# Fitting a helical minibinder to a bacterial AIG2-like domain

How does a small protein grip a surface crowded with charged and polar side chains? Water already serves such groups well, so a binder has to compensate for the water it displaces. This is the problem posed by our target, a bacterial gamma-glutamylcyclotransferase AIG2-like domain-containing protein, whose site mixes arginines, lysines and acidic residues with histidines, tyrosines and glycines.

The target sequence: MSEQWYFAYGSNLDAQQMGHRTVDFKEARRARLQGYRLTFNKRGNDGTGKANIVRDPSGVVWGVAYLCSSDRLERMDRYEGIPGGHYRRQQVQVRSDEGEVIEAMTYVAGDSFIDDSLIPSEGYLQGILKGAREHGLPPDYIHQIEAMGLGG

The starting minibinder, 68 residues long: SEREAKIADYKIDIAEFRAYLAELQGKIDALEAAGNPEDVPQIGFLKSGYQDTKVDLKFTIAWLKAAQ

Structure prediction before any mutation:
């Protein structure tokens, strides 16, 4: 049986969406990825900005590490538009609340889908914020996300 | 064969995308019928997921046809 950790920082923070897209996951842990910052510069099918992470030595991205079977994550690739180049897999090290280092894969925007001029739609942003609150991500981090969508 | 495996995968993905779209549509319809203003952000989130999945379904159908 092949299992791997998947680090979610965007719309898959919504537990219902995550559960449906992978059918199930065996474990979920709040986690942080140091050295990156959250942005919304991935061009969505509707022309709005979708979540992405970019390197930032002073930054941190909060999310959830899900323990999933590898075949379930192959299906997640379809929802992440891997065949069309929308996102690509990347290996990262995230830290749990207890400080445990978790080797995980995550999705980062494909180069041809990066557009720094984009903003997220209100519904998309509110879905991410709802998932972030449900998982108890730090209040200061949630406020940062709110500011990014509202311009400030 | 590799081609046959891809065709099988596309068919599975198409079925799953269609089921997910139906589920999302049902949730959207129920929230819209209820008419609660507090649901507007959730409706928007579900619609965003619906649109993304609809486009993914369209491409997967095209890839299946090309592989056959």

All structures and outcomes here come from computer prediction, with nothing measured in a laboratory.

The binder's first helix lies against target His20, Arg75, Arg78 and Tyr79. Its second helix runs from target Gln126, past Lys50 and Asn45, to Pro83. Each candidate makes a single swap in the parent sequence, meaning the best-ranked design so far, and is compared with that parent.

## The aromatic contacts and their neighbours

What happens with the swap Tyr20→Gln in the binder's first helix? The candidate ranks far worse. Tyrosine rests against target His20 and Tyr79, whereas with glutamine the binder cannot be placed reliably on the target. Glutamine can still form hydrogen bonds, so the likely loss is the broad surface of the ring.

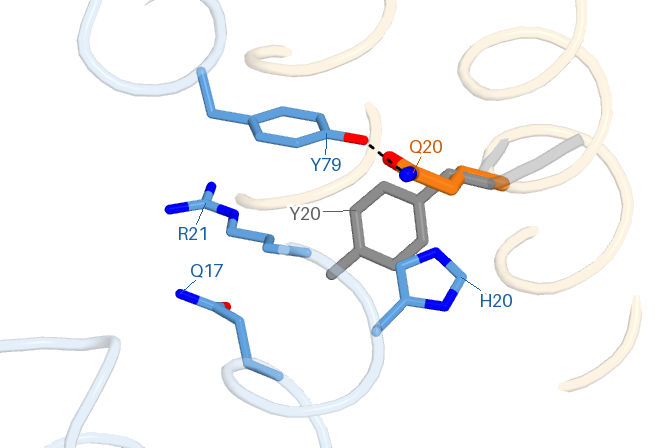
Tyr20→Gln, with the old side chain in gray, the new one in orange, and target Gln17, His20, Arg21 and Tyr79 in blue. These views use one predicted model apiece and draw its polar contacts as dashes; only those that persist from model to model count as bonds in the text.

How does Phe45→Leu fare in the second helix? The modelled interaction gets much weaker. Phenylalanine lies on target Ser11, Asp14 and Gly127, and the leucine candidate yields no trustworthy arrangement of the complex. Both side chains are hydrophobic, but a flat ring probably covers these small residues better than a branched chain can.

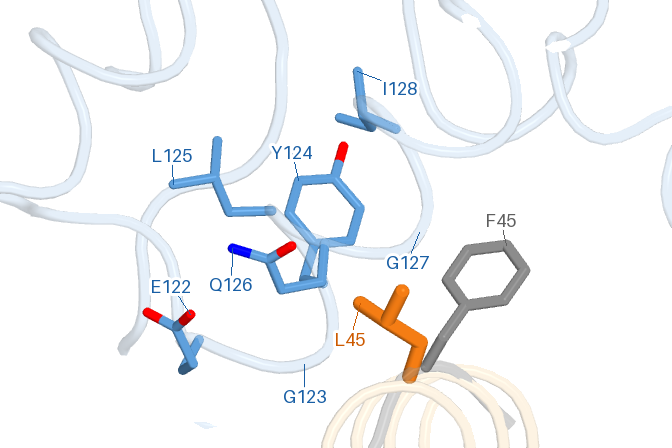
Phe45→Leu, laid onto the parent's pose, beside the target stretch from Glu122 to Ile128.

And what about Phe45→Tyr? The predicted effect is negative, though less severe than with leucine. The binder's placement is again uncertain, so we cannot tell what becomes of the contacts with target Ser11, Asp14 and Gly127. Keeping a ring may preserve some of the fit, while the added hydroxyl may lack room or a partner.

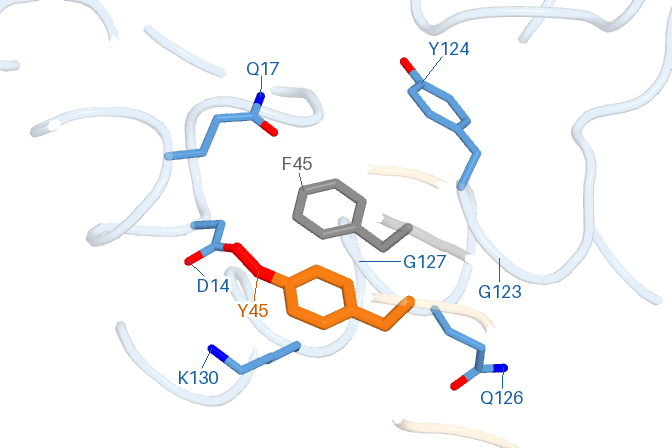
Phe45→Tyr among target residues including Asp14, Gln17, Tyr124, Gly127 and Lys130.

One turn along the helix, what does Ser48→Tyr do? It is predicted to be very damaging. Serine makes a hydrogen bond to target Lys50, and with tyrosine no dependable binding geometry emerges. Although both carry a hydroxyl, tyrosine holds it much farther out, on a ring that may crowd the interface.

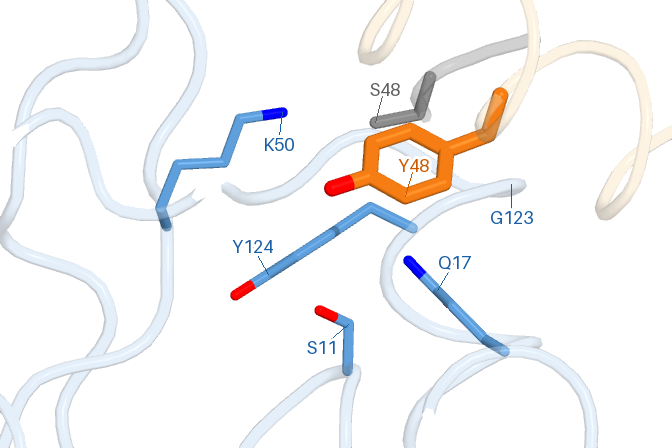
Ser48→Tyr with target Ser11, Gln17, Lys50, Gly123 and Tyr124.

Farther along, how does Val55→Asn compare with the parent sequence? This candidate is predicted to bind worse. Valine sits against Asn45 in a target loop, while the new side chain's contacts cannot be read with confidence. Two asparagines could in principle form hydrogen bonds, but a compact nonpolar contact seems to suit this spot better.

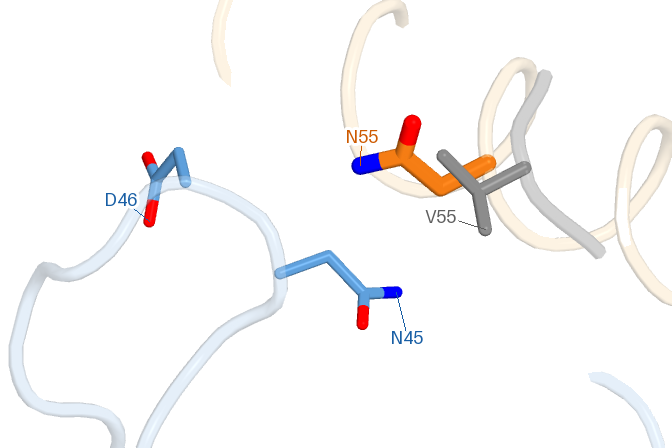
Val55→Asn beside target Asn45 and Asp46.

What follows from Gly44→Thr, also in the binder's second helix? The modelled interaction weakens. Glycine only grazes target Gly123, and the threonine candidate has no clearly defined position on the target. A side chain here may get in the way of a close approach between the backbones.

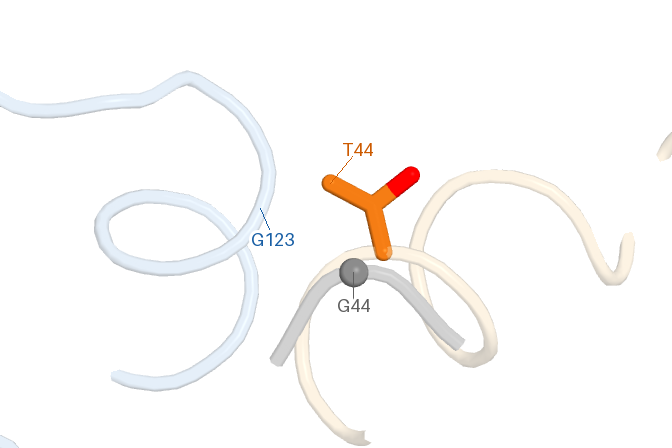
Gly44→Thr opposite target Gly123.

Back on the first helix, what is the effect of Phe17→Ile? The predicted effect is strongly negative. Phenylalanine presses against target Arg78 and Tyr79, but isoleucine leaves the complex too uncertain to interpret. An aromatic face can interact favorably with both an arginine and another ring, and that is plausibly what isoleucine lacks.

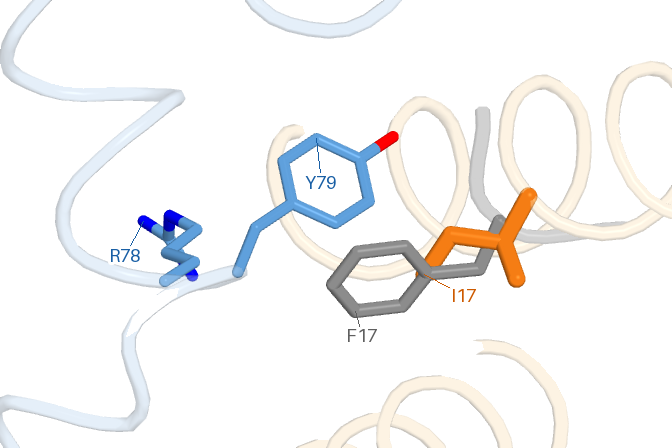
Phe17→Ile next to target Arg78 and Tyr79.

## The second helix and the target's loops

Where does Val55→Lys rank? It ranks far worse than the parent sequence, which is still the starting design. Valine's contact with target Asn45 gives way to an unreliable model of the complex. Taken with the asparagine result, this suggests that polar groups are costly here, especially a long, positive one near a site already rich in positive charge.

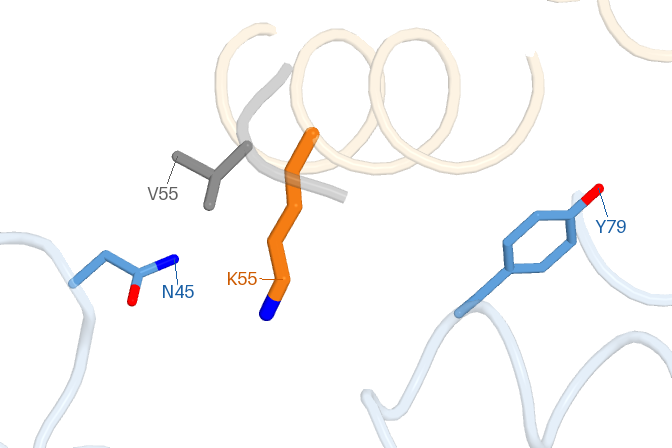
Val55→Lys with target Asn45 and Tyr79.

Next door, what comes of Asp56→Tyr? The modelled interaction gets stronger, and this candidate becomes the parent sequence. Aspartate hardly reaches target Arg78 and Tyr79, whereas tyrosine settles against Tyr79, Glu80, Gly81 and His86. Binder Asp52 also gains a hydrogen bond to target Asn45. The ring appears to fill space that the short acid leaves open, where a target helix runs into a loop.

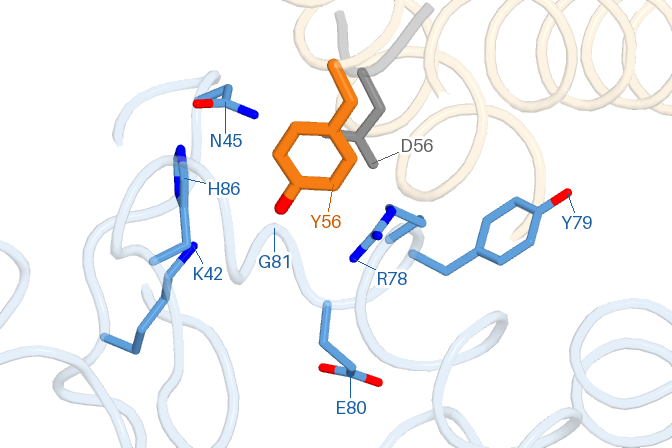
Asp56→Tyr among target residues including Asn45, Tyr79, Glu80, Gly81 and His86.

With Tyr56 in place, how does the binder respond to Gly44→Ala? It is predicted to bind worse. Alanine, like glycine, just brushes target Gly123, so the contacts do not explain the drop. Alanine normally favors a helix more than glycine does; that both it and threonine lose ground hints at a shortage of room.

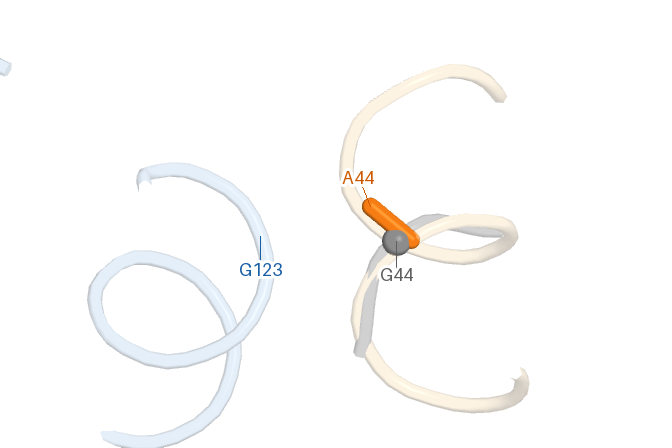
Gly44→Ala facing target Gly123.

## Along the first helix

What does Tyr20→Val do to the ranking? The candidate ranks much worse. Valine still touches target His20 but loses tyrosine's contact with Tyr79. On the other helix, binder Asp52 loses its salt bridge to target Lys50, and binder Tyr56 no longer rests on target His86. A short side chain here may therefore alter how the whole binder sits.

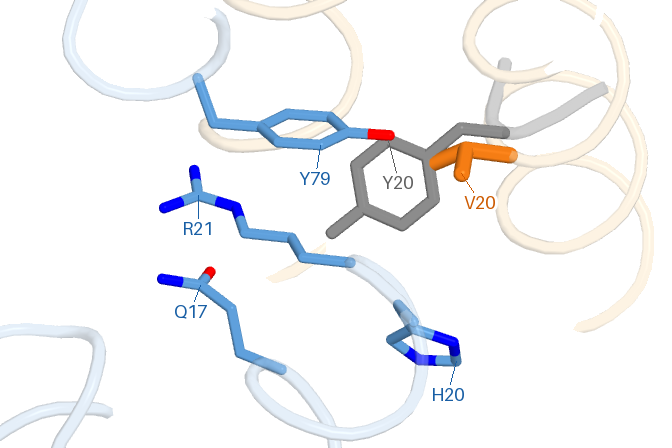
Tyr20→Val with target Gln17, His20, Arg21 and Tyr79.

Nearer the start of this helix, what should we expect from Asp9→Gln? The swap is predicted to be advantageous, and Gln9 joins Tyr56 in the parent sequence. Aspartate has no consistent contact with the target, and glutamine only skims Arg78. So faint a contact hardly explains the gain. Glutamine's greater preference for helices may contribute, as may reduced repulsion from binder Asp13 one turn away.

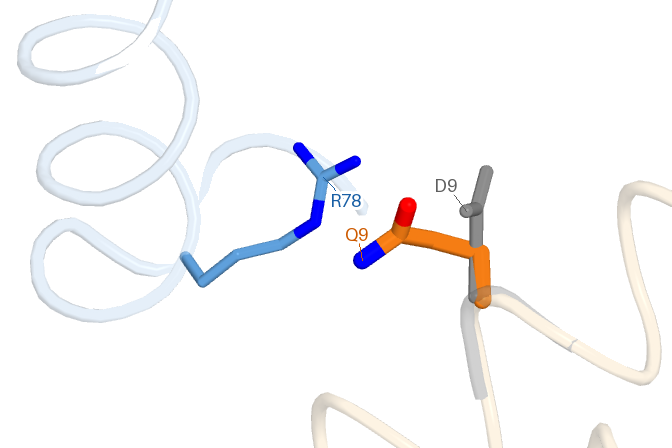
Asp9→Gln near target Arg78.

## The middle of the interface and its edges

In the middle of the second helix, what is the outcome of Asp52→Glu? It is predicted to be tolerated, ranking about the same, and the parent sequence keeps aspartate. Aspartate forms a hydrogen bond to target Asn45 and a salt bridge to Lys50. Glutamate retains both, lies against target Gly44, Asn45 and Lys50, and adds hydrogen bonds with Asn45 that involve backbone atoms. It also approaches the negative charge of target Asp46, which may cancel the benefit.

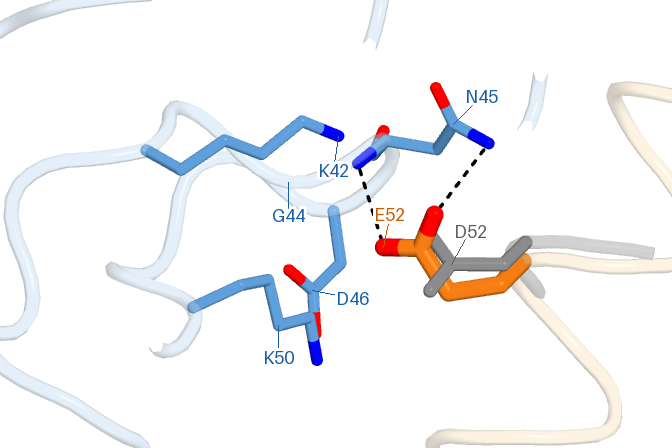
Asp52→Glu with target Lys42, Gly44, Asn45, Asp46 and Lys50.

How does Phe17→Leu turn out on the first helix? The candidate is predicted to bind far worse. Leucine touches target Arg78 and Tyr79 just as phenylalanine does, and binder Asp52 even gains a hydrogen bond to the backbone of target Asn45. The contacts alone thus give no explanation. Since isoleucine also fares badly, the aromatic ring itself probably matters.

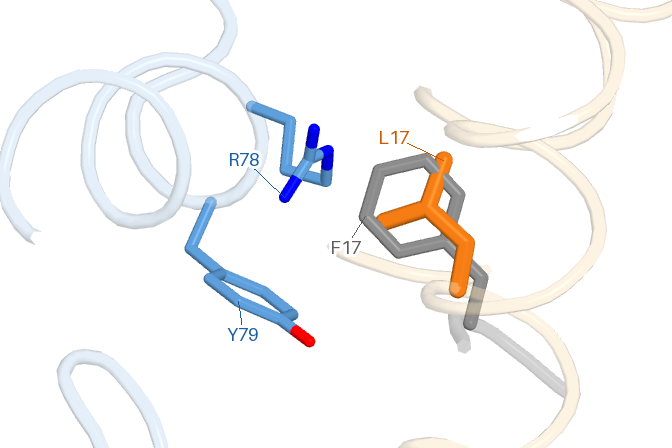
Phe17→Leu beside target Arg78 and Tyr79.

At the beginning of the second helix, what does Pro41→Tyr bring? The predicted effect is neutral, so proline stays. Proline leans on target Gln126; tyrosine reaches both Gln126 and Glu122, while binder Phe45 picks up target Tyr124. Extra contact at this edge may be worth little, or may be offset by losing a proline well suited to a helix's first turn.

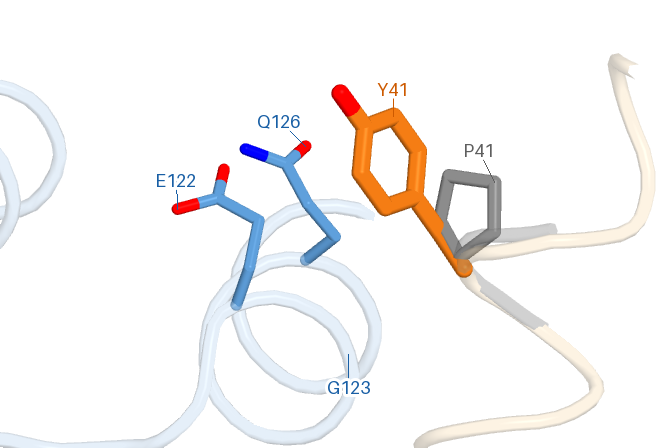
Pro41→Tyr with target Glu122, Gly123 and Gln126.

What if the swap is Asp52→Leu? The modelled interaction becomes far weaker, with no convincing placement of the binder. Leucine resembles aspartate in shape, but its side chain can supply neither the hydrogen bond to target Asn45 nor the salt bridge to Lys50. Given that glutamate is tolerated, the carboxylate looks like the important feature.

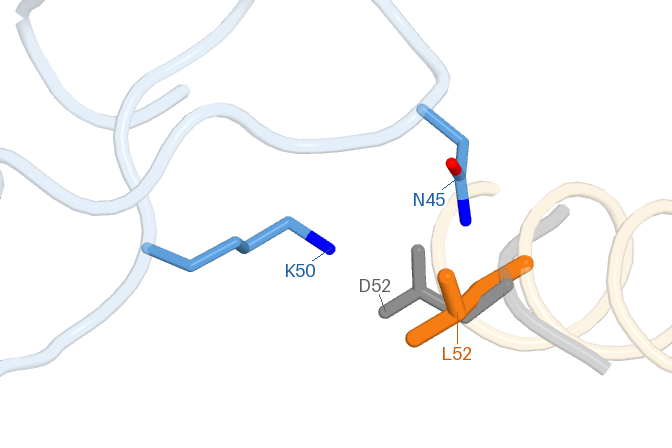
Asp52→Leu, laid onto the parent's pose, with target Asn45 and Lys50.

Toward the far end of the second helix, how does Phe59→Glu fare? The predicted effect is positive, and the parent sequence takes on Glu59. Phenylalanine makes no lasting contact with the target, whereas glutamate lies against target His86 and forms a hydrogen bond to it. The gain plausibly comes from trading a hydrophobic ring that has no target partner for a polar group that has one.

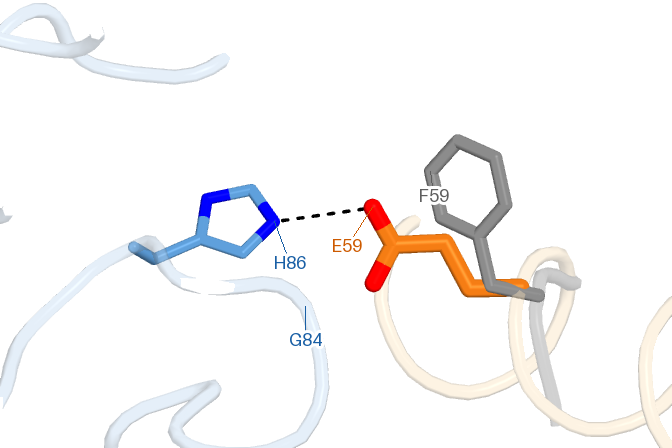
Phe59→Glu near target Gly84 and His86.

With Glu59 present, what does Asp52→Glu do now? The ranking is essentially unchanged, and aspartate is retained. This time glutamate forms its salt bridge with target Lys42 in place of Lys50. It rests against target Asn45 and Lys50, and its hydrogen bonds with Asn45 involve backbone atoms. Target Asp46 is again close, so repulsion may once more offset the added contact.

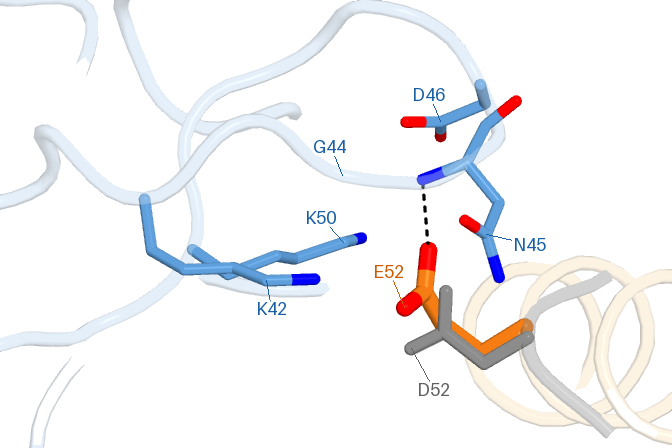
Asp52→Glu among target Lys42, Gly44, Asn45, Asp46 and Lys50.

What is the result of Tyr20→Lys on the first helix? The candidate ranks worse, and tyrosine remains. Lysine keeps the contact with target Tyr79 and replaces the packing against His20 with a hydrogen bond. Meanwhile, target Tyr124 gains contact with binder Phe45 and loses it with binder Ser48. Lysine's long chain may partly stand in for the ring, which would explain a milder setback than those of glutamine and valine against their own parents.

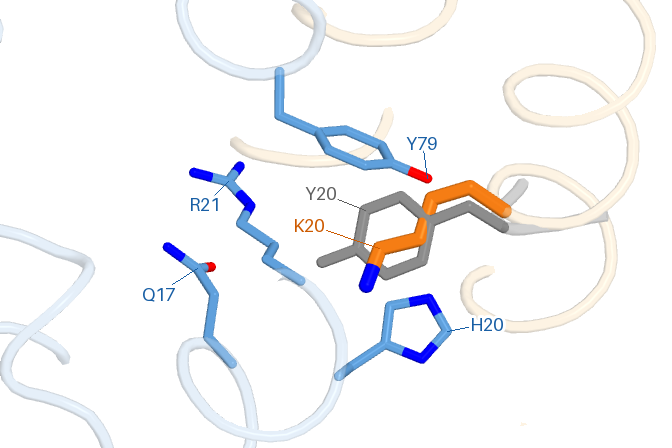
Tyr20→Lys with target Gln17, His20, Arg21 and Tyr79.

## The interface as a whole

The best design of the series carries Asp9→Gln, Asp56→Tyr and Phe59→Glu. It ranks far better than the start, and its interface is predicted with confidence.

Its sequence: SEREAKIAQYKIDIAEFRAYLAELQGKIDALEAAGNPEDVPQIGFLKSGYQDTKVYLKETIAWLKAAQ

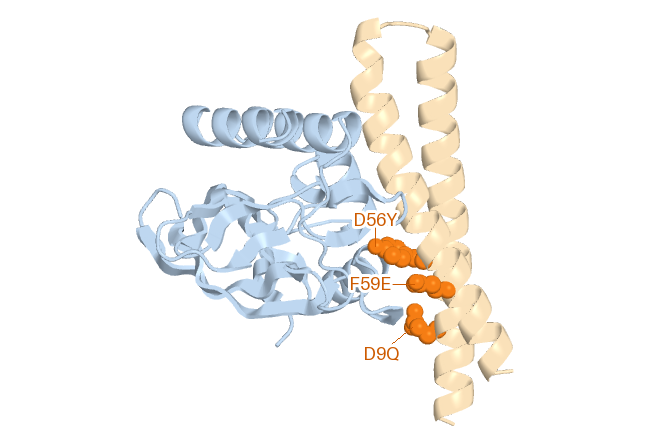
The whole final complex, with the target in pale blue, the binder in pale orange, and the side chains that differ from the start as orange spheres.

So what does this target want from a binder? The predictions favor aromatic rings spread across both helices. On the first, binder Phe17 meets target Arg78 and Tyr79, and binder Tyr20 meets His20 and Tyr79. On the second, binder Phe45 covers target Ser11, Asp14 and Gly127, and binder Tyr56 covers Tyr79, Glu80, Gly81 and His86.

Around these rings, the predictions favor polar groups with definite partners: an acid at binder position 52 for target Asn45 and a nearby lysine, a small serine at 48 for target Lys50, and glutamate at 59 for target His86. They also prefer glycine at binder position 44, compact nonpolar valine at 55, and glutamine over aspartate at 9. Binder Asp13 and Glu16 keep their salt bridges to target Arg78 and Arg75, though no swap tests their worth.

The changes to avoid, by these predictions, are removing the rings at binder positions 17, 20 and 45, adding a hydroxyl to the ring at 45, adding bulk at 44 or 48, placing a polar or positive side chain at 55, and making 52 hydrophobic. More contact alone, as with tyrosine at 41 or glutamate at 52, need not improve predicted binding; each side chain also has to suit the shape and charge of the patch it faces.